Fitting a nanobody to a DUF3168 domain-containing protein

A surface rich in alanine and other nonpolar residues offers a binder few charges to pair with, so recognition must draw on shape and on scattered hydrogen bonds. That is the problem posed by this site, a helical face and neighboring strands on a DUF3168 domain-containing protein from unclassified Caudoviricetes. All structures and binding verdicts here come from computation, not from experiment.

Target sequence: MTPNMISAVEAFALTVMAGPYSSIPCIMSGQAVPEKAKTYVRFWVIPSEDVMPIGLGEDAKSRNVGIVQVDVYGPKDKGAGQTGNIAEYIRKQFHRLPLAVGSEGWVVFKDAGVKDMGDLGEEHRQMMRVPYRYDFKTA

Starting nanobody: QVQLQESGGGLVQPGGSLRLSCAASGFTDDILASRWYRQAPGEEREFVAFIFLGGGNTNYADSVKGRFTISRDNGKNTLYLQMNSLKPEDTAVYFCVAVSKSYKISWGQGTQVTVSS

Residues are numbered sequentially along each chain, without an antibody numbering scheme. At the outset, the nanobody's CDR1 meets target A11, T15 and V16, its CDR2 reaches A8, F12 and A100, and its CDR3 covers E10, L14, T15 and A18. Each candidate carries mutations in the nanobody and is compared with the parent sequence, the best design up to that point.

1. Changing F to W at position 52 and V to K at position 97 is predicted to be harmful. In the parent sequence, these CDR2 and CDR3 residues rest against target A8 and A18. The candidate cannot be placed reliably, and either the larger ring or the charge beside a nonpolar alanine could be responsible.

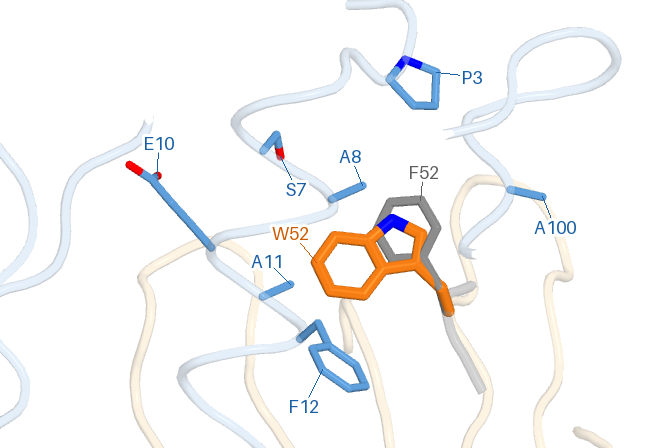
F to W at position 52, overlaid on the parent pose near target A8, A11 and F12, with the old side chain gray, the new one orange and target residues blue. Dashes in these pictures mark polar contacts in a single prediction; the text follows the consensus of the predictions, so the two can differ.

2. With R to F at position 35 and F to I at position 50, the design ranks lower. The parent's R35, in CDR1, hydrogen-bonds to target T15 and Q93, while its F50, in CDR2, lies against F12 and T15. Phenylalanine cannot make those bonds and isoleucine lacks the broad ring, but without a dependable pose neither can be singled out.

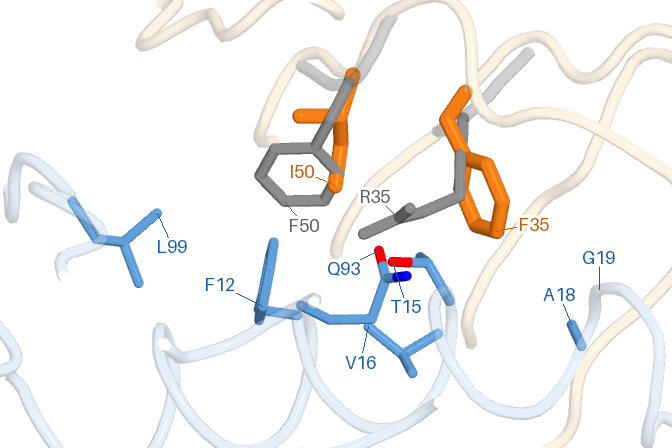
R to F at position 35 and F to I at position 50, overlaid on the parent pose near target F12, T15 and Q93.

3. V to N at position 99 is expected to reduce affinity. This CDR3 valine touches target L14 and T15, and its replacement leaves the binding mode uncertain. An amide probably pays to shed water here without finding adequate partners.

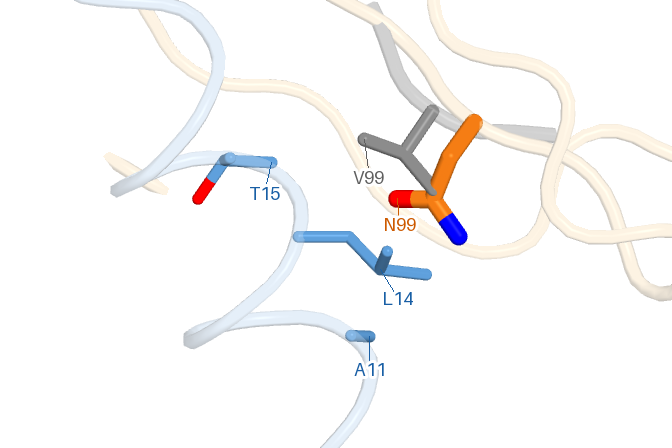
V to N at position 99, with target A11, L14 and T15.

4. The modelled interface deteriorates with R to Q at position 35 and I to V at position 105. Glutamine may fall short of arginine's partners, target T15 and Q93, and valine offers less surface to target L14. No trustworthy pose emerges to test either explanation.

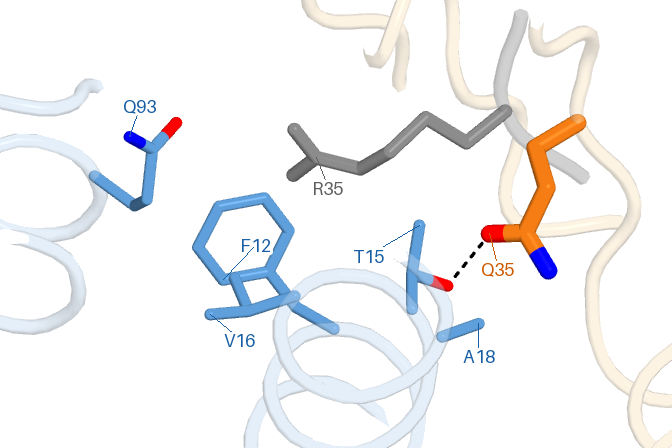
R to Q at position 35, with target T15, V16 and Q93.

5. A candidate with F to A at position 50 and N to L at position 57 ranks much lower. It removes the ring lying against target F12 and T15 and the CDR2 amide beside target A100. Lost nonpolar contact is a plausible cause, although the pose is unresolved and the mutations are not separated.

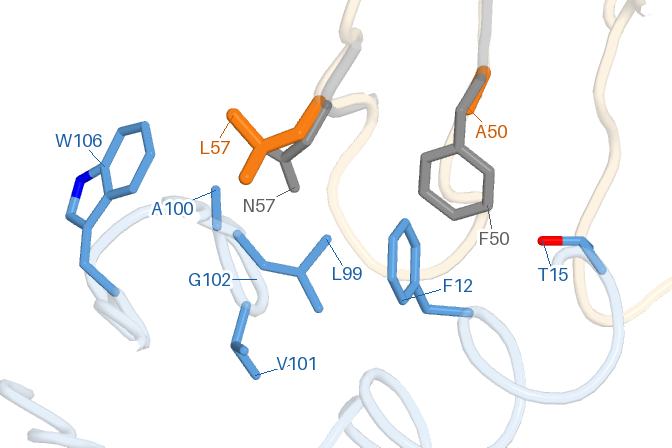
F to A at position 50 and N to L at position 57, overlaid on the parent pose near target F12, T15 and A100.

6. Y to L at position 103, together with I to L at position 105, is predicted to be helpful. Nanobody L103 gives up tyrosine's hydrogen bond to target E10 but still touches E10 and L14, and adds A11. Residue 105 shifts from target L14 to A18, and nanobody L32 gains target S7. Better nonpolar fit may outweigh the lost bond, and both mutations enter the parent sequence.

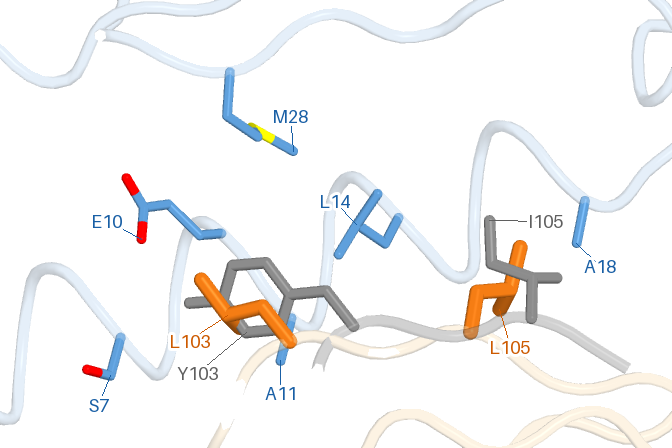
Y to L at position 103 and I to L at position 105, with target E10, A11, L14 and A18.

7. Combining R to Q at position 35, F to W at position 52, N to W at position 57 and L to V at position 105 is expected to reduce affinity sharply. The parent's N57 now hydrogen-bonds to the backbone of target A100, and its F52 touches target A8, L99 and A100. Two tryptophans could crowd this region while the shorter residues lose reach elsewhere, but no clear pose is available to confirm it.

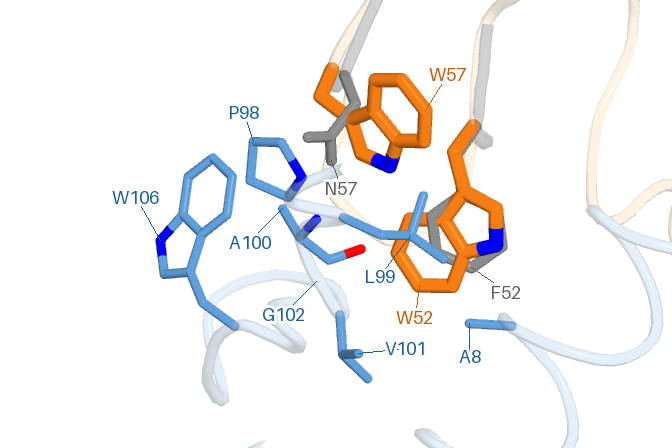
N to W at position 57 and F to W at position 52, overlaid on the parent pose near target A8, L99 and A100.

8. With F to M at position 52 alone, the modelled interface improves greatly. Methionine keeps contact with target A8 and L99 and exchanges A100 for F12. Nanobody A33 also gains target A11, and nanobody F50 gains target L97. A flexible chain may settle between helix and strand more easily than a rigid ring, and M52 is carried forward.

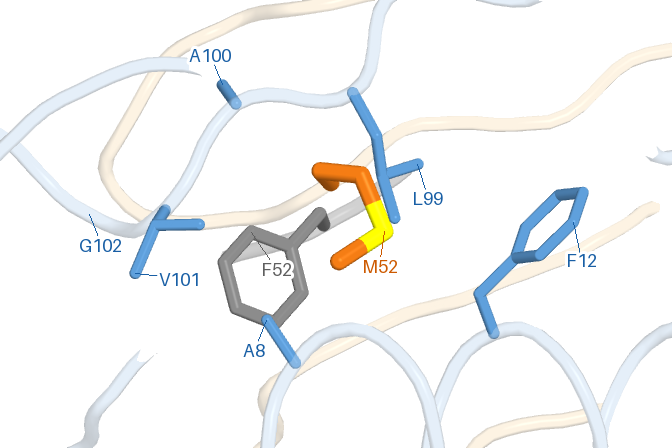
F to M at position 52, with target A8, F12 and L99.

9. S to Y at position 34 is predicted to be very harmful. The CDR1 serine only grazes target T15, and the candidate has no well-defined pose. Contacts do not explain the result, though a large ring might disturb the nanobody's own structure.

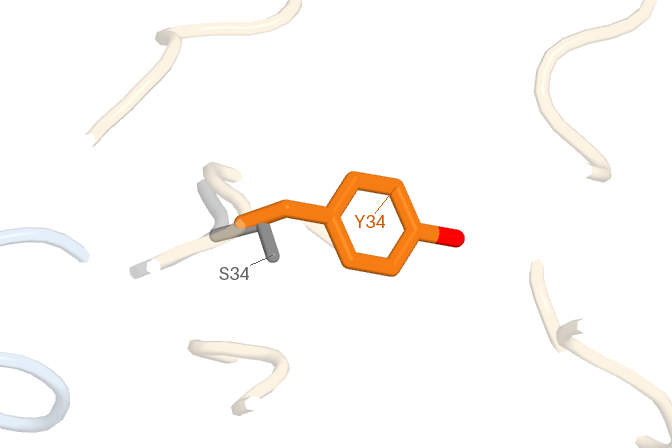
S to Y at position 34, overlaid on the parent pose, with no target residue near enough to be drawn.

10. The design ranks lower with L to G at position 32, A to P at position 33, V to I at position 97 and L to K at position 103. Nanobody K103 forms a salt bridge with target E10, and P33 adds T15. However, K103 loses target A11 and L14, G32 abandons S7 and A11, and I97 only brushes A18. The new charge pair apparently does not repay the lost coverage of the helix.

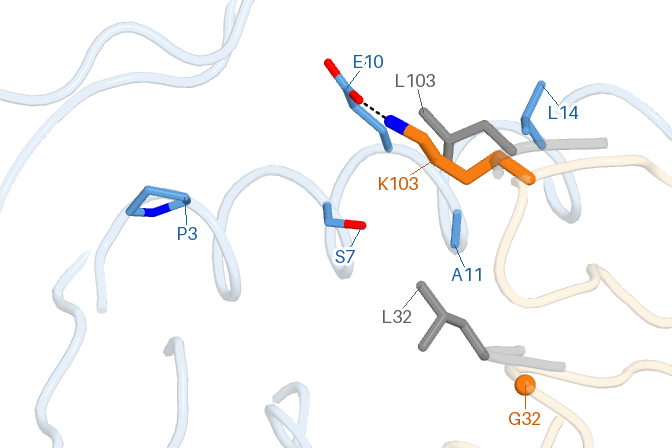
L to K at position 103 and L to G at position 32, with target S7, E10, A11 and L14.

11. M to L at position 52, G to D at position 54, G to P at position 55 and L to I at position 105 are jointly expected to reduce affinity. The former glycines engage the target more closely, D54 through a backbone hydrogen bond to G102 and P55 against A100 to G102, while I105 moves from target A18 to L14. Yet nanobody L52 loses target F12 and L99, F50 loses L97, and N57 loses W106. These hydrophobic losses may outweigh the gains.

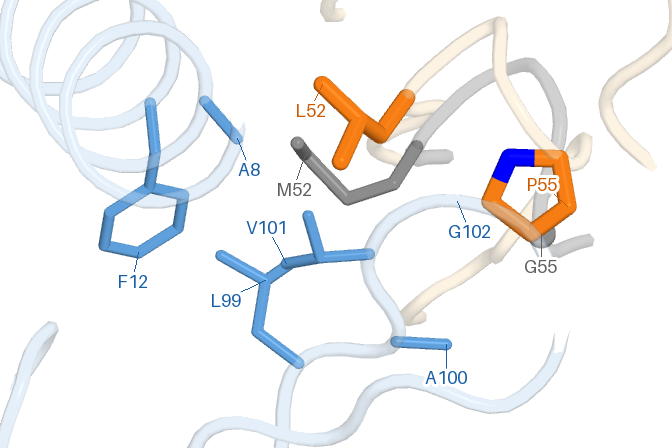
M to L at position 52 and G to P at position 55, with target F12, L99, A100 and G102.

12. The modelled interface improves with A to I at position 33, G to S at position 55, V to A at position 99 and S to T at position 100. Nanobody I33 extends from target A11 to F12 and T15, while the smaller nanobody A99 releases T15 but keeps A11 and L14. The new S55 and T100 make only glancing contact. Elsewhere, nanobody L103 trades target A11 for M28, L105 gains L14, R45 bonds to S22, and M52 loses A8. Redistributing bulk along the helix may help, but credit belongs to the set, and all four mutations are kept.

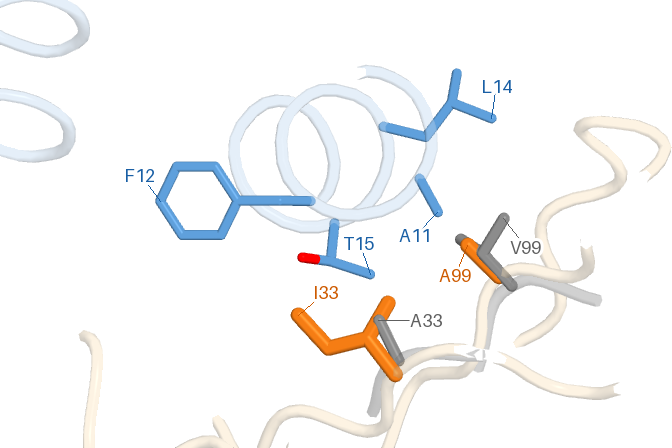
V to A at position 99 and A to I at position 33, with target A11, F12, L14 and T15.

13. A to S at position 99 ranks far lower. Adding just a hydroxyl to the methyl that touches target A11 and L14 leaves no reliable pose. As with asparagine, burying a polar group here seems costly.

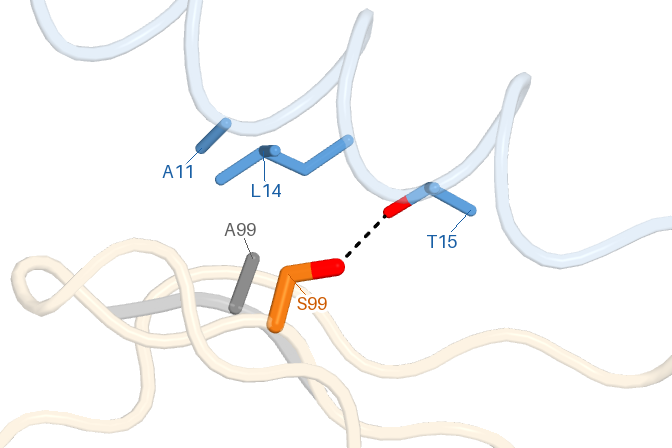
A to S at position 99, with target A11, L14 and T15.

14. R to D at position 35 is expected to reduce affinity greatly. Aspartate hydrogen-bonds to target T15 but loses arginine's contact with V16 and its bond to Q93. Nanobody I33 and V97 also lose target T15, and Y37 loses its bond to the target's G19 backbone. Shorter reach, reversed charge or both may be to blame.

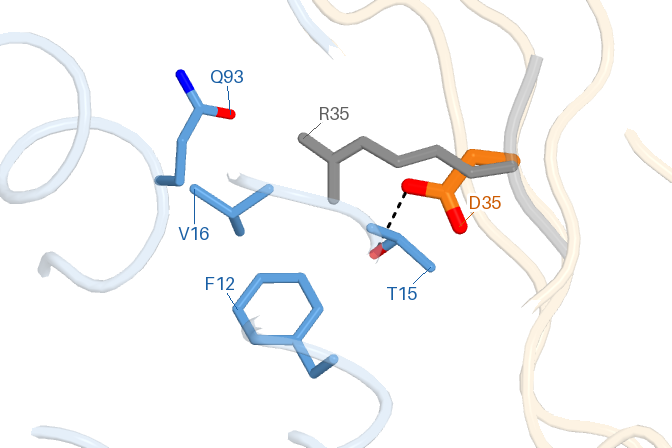
R to D at position 35, with target T15, V16 and Q93.

15. With A to Y at position 99, the modelled interface deteriorates severely. No convincing pose remains, and the space against target A11 and L14, which accommodates alanine or valine, is probably too tight for a ring.

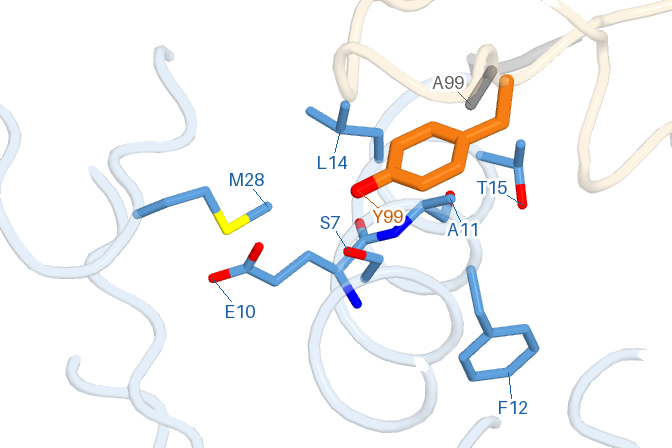
A to Y at position 99, overlaid on the parent pose near target A11, L14 and T15.

16. F to R at position 50 is predicted to be harmful. Arginine keeps target F12 but loses the ring's contacts with target L97 and L99. Nanobody R35 switches its bond from target Q93 to T15, and N57 loses its bond to the target's A100 backbone. A charged group seems poorly suited to this hydrophobic patch.

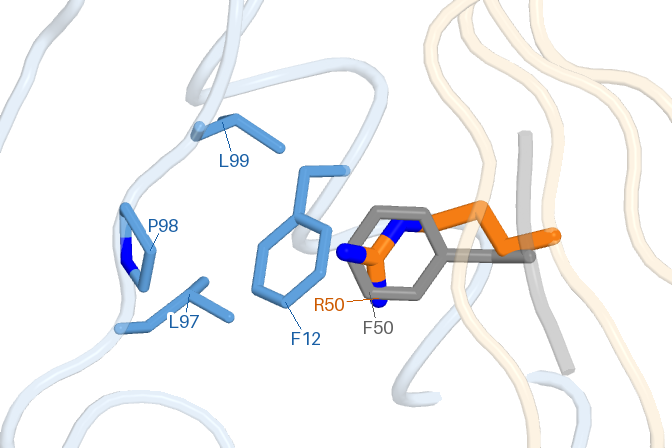
F to R at position 50, with target F12, L97 and L99.

Candidate 12 is the best design overall, ranking far above the start with a confidently predicted interface.

Final nanobody: QVQLQESGGGLVQPGGSLRLSCAASGFTDDILISRWYRQAPGEEREFVAFIMLGSGNTNYADSVKGRFTISRDNGKNTLYLQMNSLKPEDTAVYFCVAATKSLKLSWGQGTQVTVSS

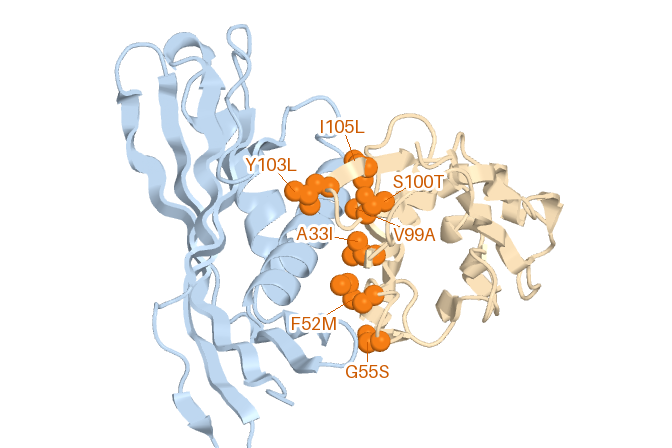
The final complex, with the target pale blue, the nanobody pale orange and side chains that differ from the start as orange spheres.

The predictions favor aliphatic side chains along the target helix from S7 to A18, supplied by nanobody L32, I33, V97, L103 and L105, with a small nonpolar residue at nanobody position 99. Toward the strands, they favor aromatic F50 against target F12, L97 and L99, beside flexible M52, the only gain isolated by a single mutation. Polar anchors complete the modelled interface: nanobody R35 bonds to target Q93, N57 to the A100 backbone, and framework Y37 and R45 to the stretch from T15 to S22, with Y37 also reaching Y89.

The predictions disfavor polar or bulky residues at nanobody position 99, tyrosine at 34, aspartate at 35 and arginine at 50. On the weaker evidence of combined mutations, they also argue against tryptophan at 52 and against trading nonpolar coverage of the helix for a salt bridge to target E10.